# Fitting a helical minibinder to a DUF3850 protein

The target was a DUF3850 domain-containing protein from Flavobacteriales. Its binding site combined one face of a helix, the neighbouring β-strands and several loops.

Target sequence: MKVHRLKLQQPYFEDVFYNRKEFEVRKNDRDYQVGDRLVLFEDPTENTLHKYVMKDIKYILEGGQFGIEPGYVVLGLKEIPNAGNLIDAINEMRLQENINITENRKIITKNNNNFTL

Starting binder, 69 residues: MTIKEILEEYDYLNEVAKEEQKLLKALKEAGKYEEYKKLRKEFRKDYEEQMVELWQEAIKALKEMKKNQ

Structure prediction before any mutation:
Amino acid sequence: MKVHRLKLQQPYFEDVFYNRKEFEVRKNDRDYQVGDRLVLFEDPTENTLHKYVMKDIKYILEGGQFGIEPGYVVLGLKEIPNAGNLIDAINEMRLQENINITENRKIITKNNNNFTL
Amino acid sequence: MTIKEILEEYDYLNEVAKEEQKLLKALKEAGKYEEYKKLRKEFRKDYEEQMVELWQEAIKALKEMKKNQ
Repeated sequence: MKVHRLKLQQPYFEDVFYNRKEFEVRKNDRDYQVGDRLVLFEDPTENTLHKYVMKDIKYILEGGQFGIEPGYVVLGLKEIPNAGNLIDAINEMRLQENINITENRKIITKNNNNFTL
Repeated sequence: MTIKEILEEYDYLNEVAKEEQKLLKALKEAGKYEEYKKLRKEFRKDYEEQMVELWQEAIKALKEMKKNQ
């Protein structure tokens, strides 16, 4: 699996971020393969840091057909559930960590009850 | 990496970035614009590369956890 970092300007970045646009049209100047991952970052941006989204490539249509210029590709994108952006990934991990803490508290409380002093 | 380790590294990288922004501000206020521009580019690149790597670890960890549930 290769990871390709690609710039994406507004409004297209937001459309991909929110799954309104499920494809990318790019020059075939990289070795794109099905199963590779895209890290798309918002550029230009007024923010100090770029906004990012990850997608997996599930399909590749080569140019030179359907009115698409030779030397281009259409990349069909697959969503990464609950972790397709950094904020969602962090939120999901914090939720799982809270579940782990709760389960540990139940074990400690149960053990204290079983060892009546 | 465990989820706890990933979250700790995420917090650490953000604390480092805060200190880097303080240095950049000091360079800019001192009129050292070429040093400012060079370090800003390096800090931004390093921070973003580290966050992307950590994010891929996060995706991997969440996927492994669901597989074991």

The target helix presented nonpolar L86, I90 and M93 beside charged E92, R94 and E97, while the strands supplied V39, Y52 and M54. All structures and binding effects described here were computed rather than measured. Each variant was built on the running best, initially the starting binder.

## The target helix and adjoining strands

The first variant combined M51K, Q56A and Q69E. Binder M51 had rested on target L86, Q56 had grazed target M1, V3, R37 and M54, and Q69 had brushed target Q96. With these mutations, predicted binding fell far below that of the running best. No reliable pose emerged, although a charge beside L86 was a plausible liability.

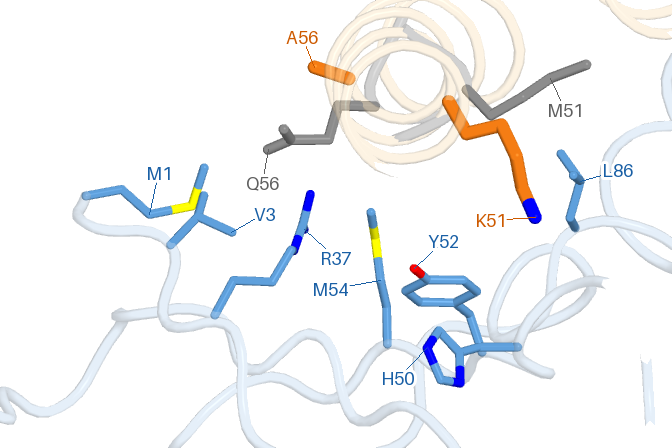
M51K and Q56A, overlaid on the earlier pose near target M54 and L86, with old side chains gray, new ones orange and target residues blue. The close-ups each come from a single predicted structure, whose polar contacts are dashed; a bond that most other predictions lack is treated as absent in the text.

Next came Y10A, L62Y and M65Y. Binder Y10 had covered target L86 and I90, L62 had met target A89, E92 and M93, and M65 had touched target Q96. The resulting binder was predicted to grip less firmly and could not be placed with confidence. Lost nonpolar cover or crowding by the new rings may have contributed.

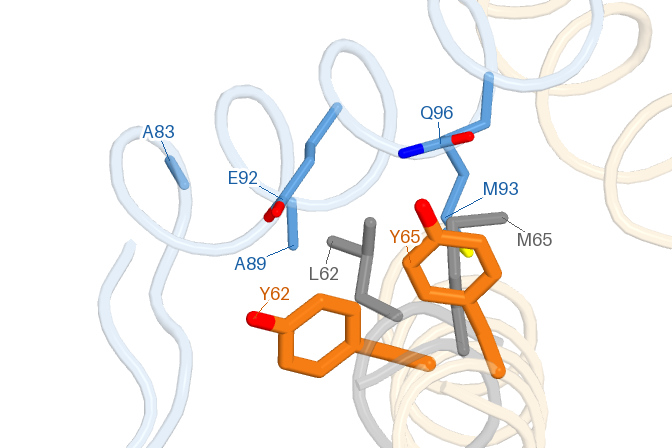
L62Y and M65Y near target A89, E92, M93 and Q96.

E48I and L62R replaced a glutamate that hydrogen-bonded to target Y52 and the leucine beside target M93. The pair was expected to weaken the complex. The geometry was uncertain, but isoleucine cannot form that hydrogen bond, and arginine may have suited the partly nonpolar site poorly.

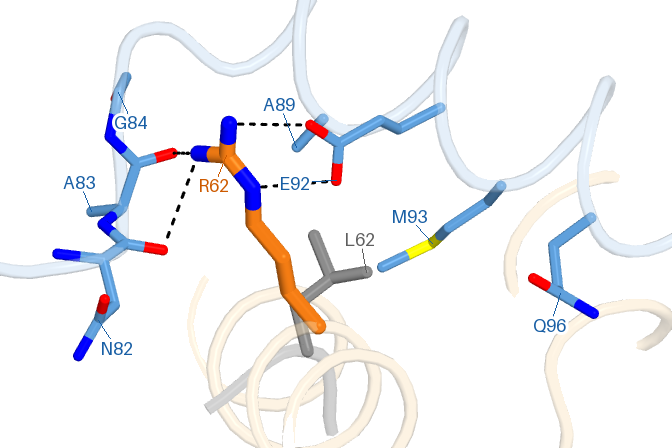
L62R near target A89, E92 and M93.

I6F, Y47V and Q56L altered residues that touched target M93, target L49 and, lightly, the patch around target V3, respectively. Modelled binding deteriorated. Without a dependable structure, the cause remained open.

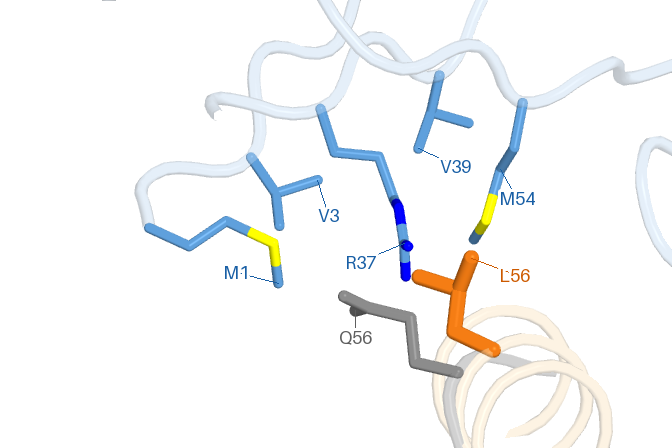
Q56L, overlaid on the earlier pose near target V3, R37 and M54.

Another variant joined I3L, W55F and Q56D. Binder I3 had leaned on target M93, and Q56 had skimmed the strands. W55 had lain against target Y52, V53, M54, G84, N85 and L86 and hydrogen-bonded to the backbone of target A83. The predicted effect was to reduce binding, with no clear pose to explain why.

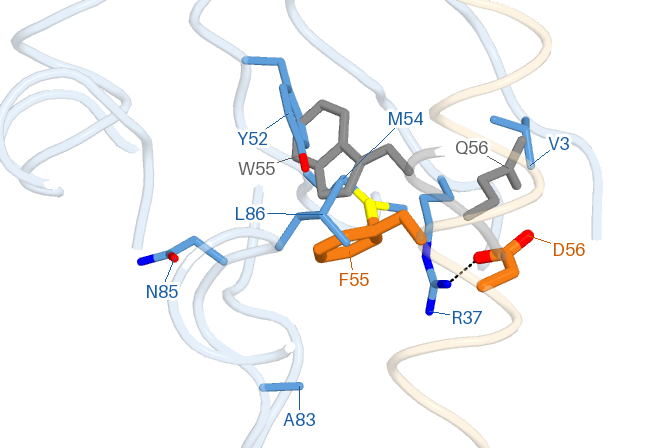
W55F and Q56D near target R37, Y52, M54 and L86.

W55F alone changed the same tryptophan, which bridged the target's strands and helix. This variant was predicted to lose affinity. Its placement was unresolved, but phenylalanine is smaller and lacks the indole NH, suggesting that ring area, the bond to target A83 or both mattered.

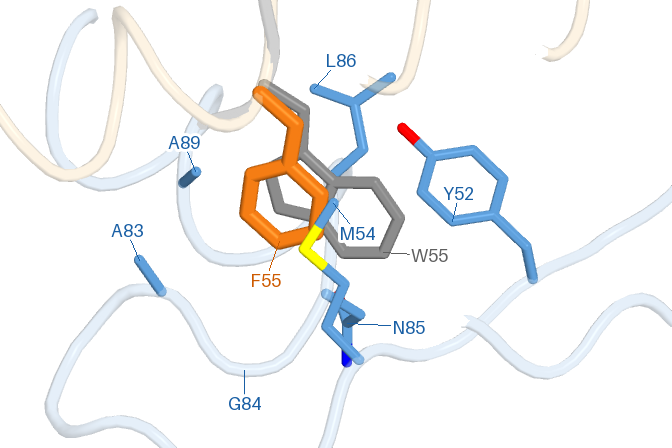
W55F near target Y52, M54, A83 and L86.

I3R replaced the isoleucine lying on target M93 at the start of binder helix 1. With it, the binder ranked below the running best in predicted binding and had no trustworthy pose. A flexible, charged side chain probably made a poorer partner for methionine.

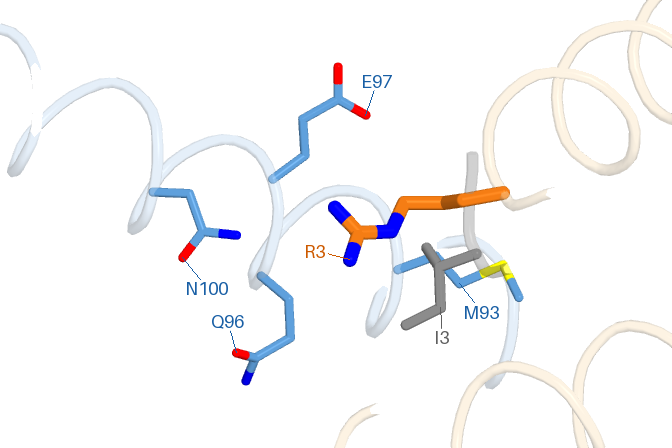
I3R near target M93, Q96, E97 and N100.

M51L, Q56M and L62I were made together, still on the starting binder. The old residues had respectively contacted target L86, grazed the patch around target V3, and met target A89, E92 and M93. These mutations yielded a binder predicted to grip far more firmly, and all were carried forward.

Binder L51 now reached target Y52 as well as L86, and M56 settled against target M1, V3, R37 and M54. I62 kept leucine's partners. Nearby, binder I59 gained target M54, while M65 touched target E92 and K66 formed a salt bridge with it. Closer nonpolar packing was a likely explanation, though no single mutation could be credited.

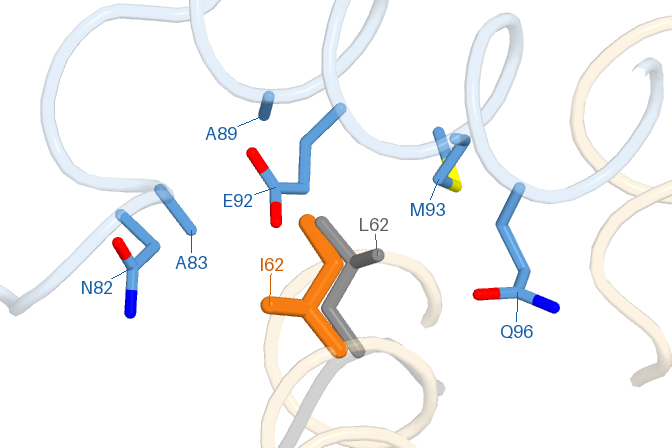
L62I near target A89, E92 and M93.

## The loop at the rim

Y47N was paired with W55F. In the new running best, binder Y47 only brushed target Y52, while W55 retained its broad contacts and its bond to target A83. The pair was expected to weaken the complex greatly.

The binder shifted, and N47 lay against target T48 and L49, hydrogen-bonding to the T48 backbone. F55 stayed near target Y52, M54 and L86 but lacked the A83 bond, and binder helix 1 lost contacts with target Q96 and E97. The new loop contacts apparently could not compensate.

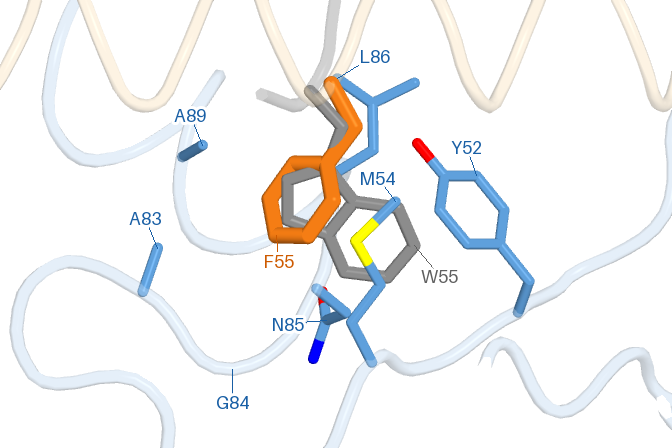
W55F near target Y52, M54, A83 and A89.

Y47N alone removed the ring that grazed target Y52. Computed binding deteriorated sharply, and no pose was well defined. The tyrosine's faint contact did not explain so large a loss; asparagine's low helix propensity may have played a part.

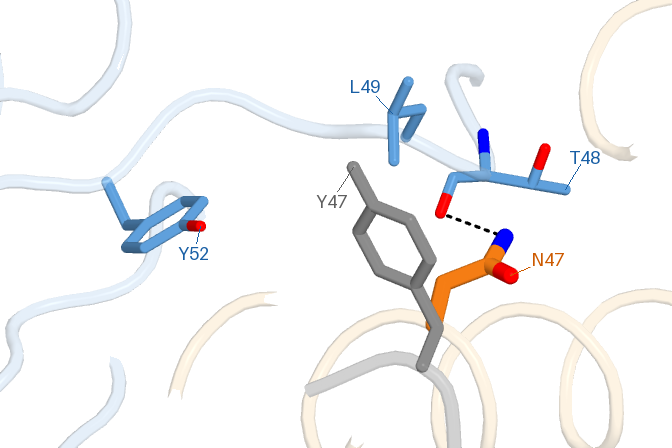
Y47N near target T48, L49 and Y52.

R40E reversed the charge of a binder residue that just reached target T45. Its predicted effect was to leave binding about as it was, and it was not retained. E40 had no persistent target contact, suggesting that this position contributed little.

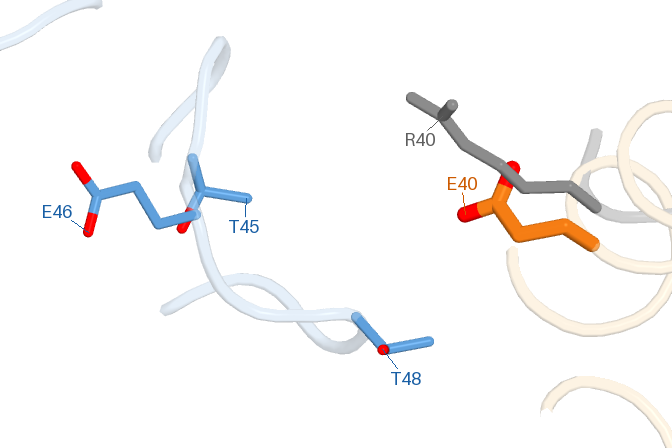
R40E near target T45, E46 and T48.

## The surfaces around target M93 and L86

I6R replaced another binder isoleucine resting on target M93. The variant was predicted to lose affinity. R6 still touched M93, but the salt bridge from binder D11 to target R94 disappeared, while one formed between binder K28 and target E46. The added charge may have disturbed the seating of helix 1.

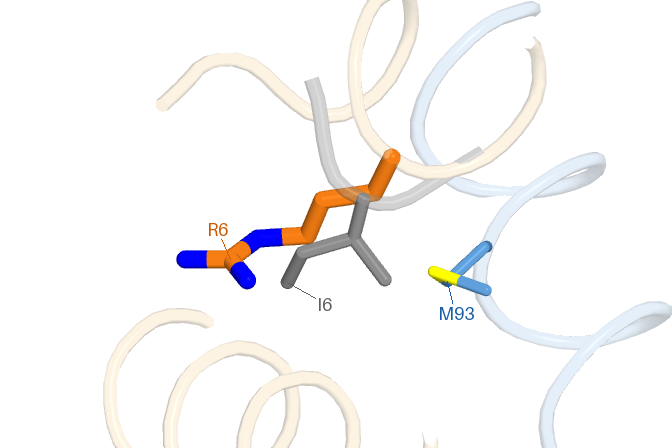
I6R beside target M93.

K28L and L51F changed a lysine with no lasting target contact and the leucine against target Y52 and L86. With both, predicted binding fell below that of the running best. L28 scarcely reached target N47. F51 kept L86 but exchanged Y52 for target L117, and binder E48 and E49 lost their packing against target F41 and R5, respectively. The larger ring may have displaced helix 2.

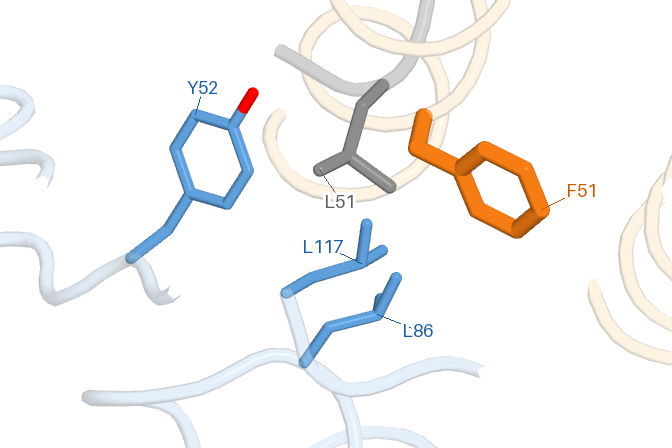
L51F near target Y52, L86 and L117.

V52D, I62K and Q69T followed. Binder V52 had sat on target R5 and V39, I62 on target A89, E92 and M93, and Q69 at the fringe of target Q96. They yielded a binder expected to grip far less firmly, with no convincing placement. Introducing charges at packed nonpolar positions was the likely cost.

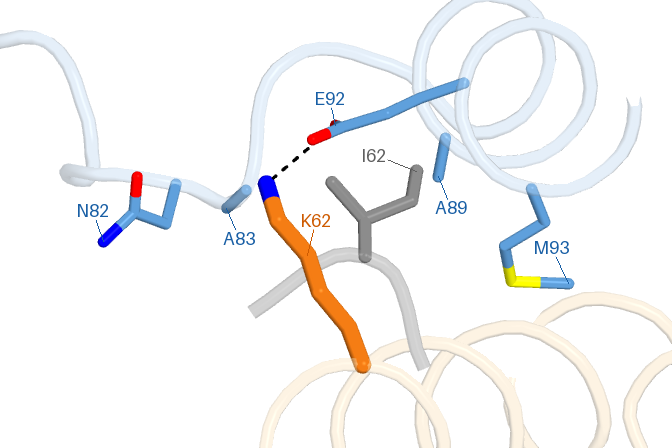
I62K near target A89, E92 and M93.

The next variant carried I3S, E29K and I62L. Binder I3 had covered target M93 and Q96, E29 had no regular partner, and I62 lay along the target helix. The combination was expected to weaken the complex substantially. S3 hydrogen-bonded to target E97 but gave up isoleucine's contacts, whereas K29 stayed free and L62 kept the same partners. Lost cover at position 3 was a plausible cause, though it was not isolated.

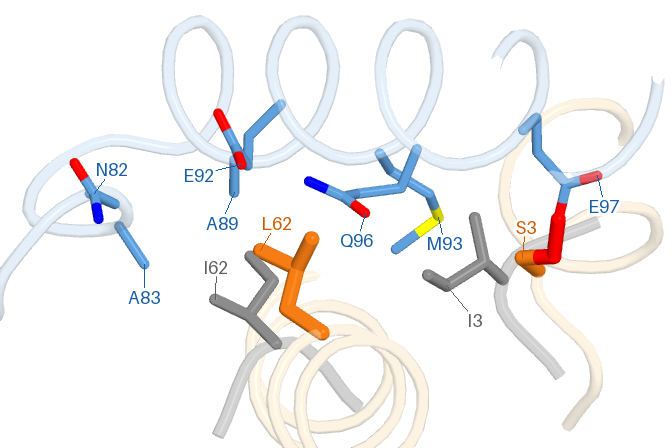
I62L and I3S near target A89, E92, M93 and E97.

## Binder helix 1 and the strand-facing side of helix 2

I6V and E20N shortened the residue on target M93 and neutralized a glutamate with no stable target contact. Predicted binding improved, and both mutations entered the running best. V6 still touched M93, and N20 remained unengaged. Binder Y10 gained target L86, and E48 left target Y52 for H50 and a salt bridge with target R5, while binder M56 and A58 lost some packing. A small reseating may have helped, but the two mutations were not separated.

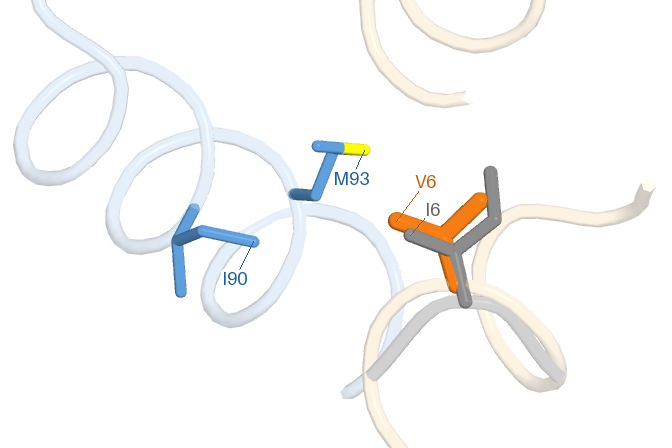
I6V near target I90 and M93.

L7I changed a binder leucine that contacted target I90, M93, R94 and E97. Its modelled effect was to boost binding, and it was kept. I7 touched only M93 and R94, but binder I3 gained target E97, Y10 hydrogen-bonded to target Y52, and Q21 bonded to the backbone of target T48. Binder Y47 lost target L49. The β-branched side chain perhaps let the whole helix sit more favorably.

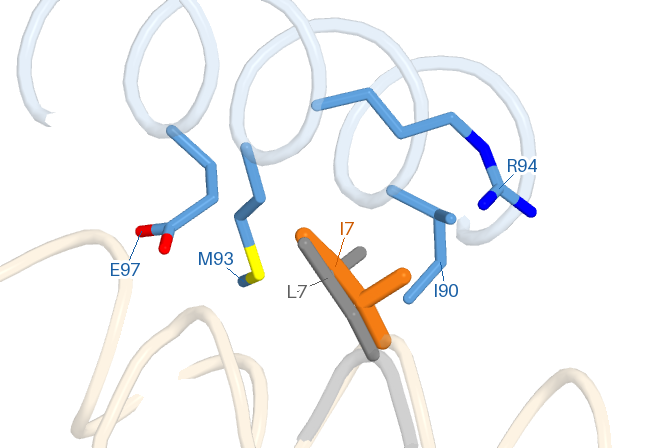
L7I near target I90, M93, R94 and E97.

K4Y replaced a binder lysine lying against target E97. The variant was predicted to lose much of its affinity, and its position on the target was uncertain. Lysine's positive charge probably complemented the glutamate in a way that a neutral ring could not.

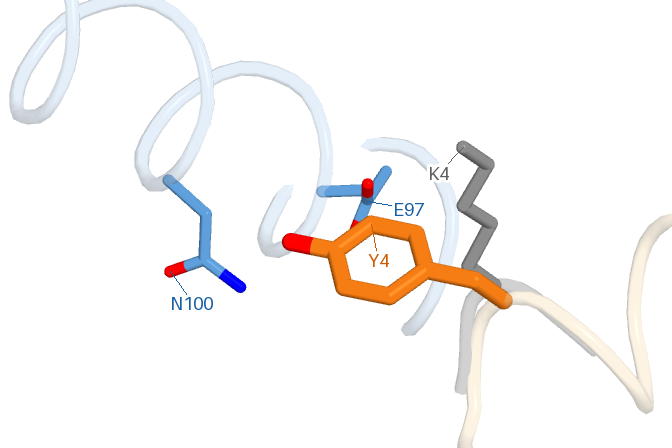
K4Y, overlaid on the earlier pose near target E97 and N100.

E49D, M56Y and A58G altered binder helix 2. E49 had formed a salt bridge with target R5, M56 had rested on target V3, and A58 had grazed target L86 and M93. With these mutations, the binder ranked far below the running best in predicted binding.

D49 kept the salt bridge, Y56 hydrogen-bonded to target R37 and met target M54, and G58 skimmed L86. However, the pose moved: binder I3 and K4 left target E97, and binder R44 approached the like-charged target K7. The bulky tyrosine or a helix loosened by glycine may have caused the shift.

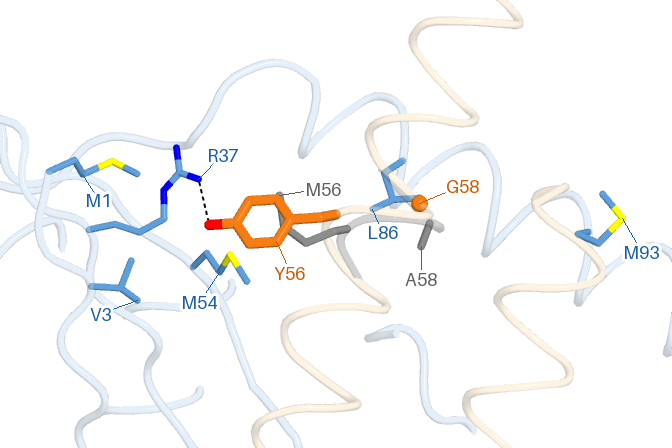
M56Y and A58G near target V3, R37, M54 and L86.

## The complete interface

The best design carried I6V, L7I, E20N, M51L, Q56M and L62I. Its interface was confidently modelled, and it was predicted to bind far better than the starting binder.

Final sequence: MTIKEVIEEYDYLNEVAKENQKLLKALKEAGKYEEYKKLRKEFRKDYEEQLVELWMEAIKAIKEMKKNQ

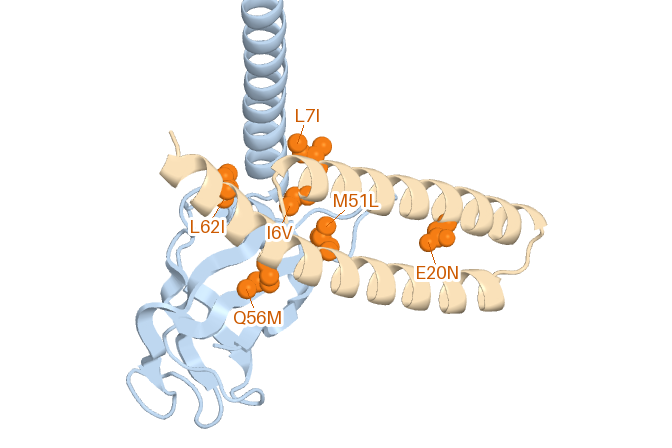
The final complex, with the target pale blue, the binder pale orange and side chains differing from the start as orange spheres.

The predictions favored aliphatic side chains around target M93, supplied by binder I3, V6, I7 and I62, with Y10 covering target L86 and I90. Toward the strands, they favored binder W55, with its broad ring and bond to the target A83 backbone, flanked by nonpolar L51, V52 and M56, and tyrosine at position 47. Complementary charges lined the edges: binder K4 by target E97, D11 by target R94, E48 and E49 by target R5, and K66 by target E92.

The predictions disfavored arginine at binder positions 3 and 6, tyrosine at 4, asparagine at 47 and phenylalanine at 55. Combined mutations also argued, less directly, against charges at 51, 52 and 62 and aromatic rings at 51, 56 and 62.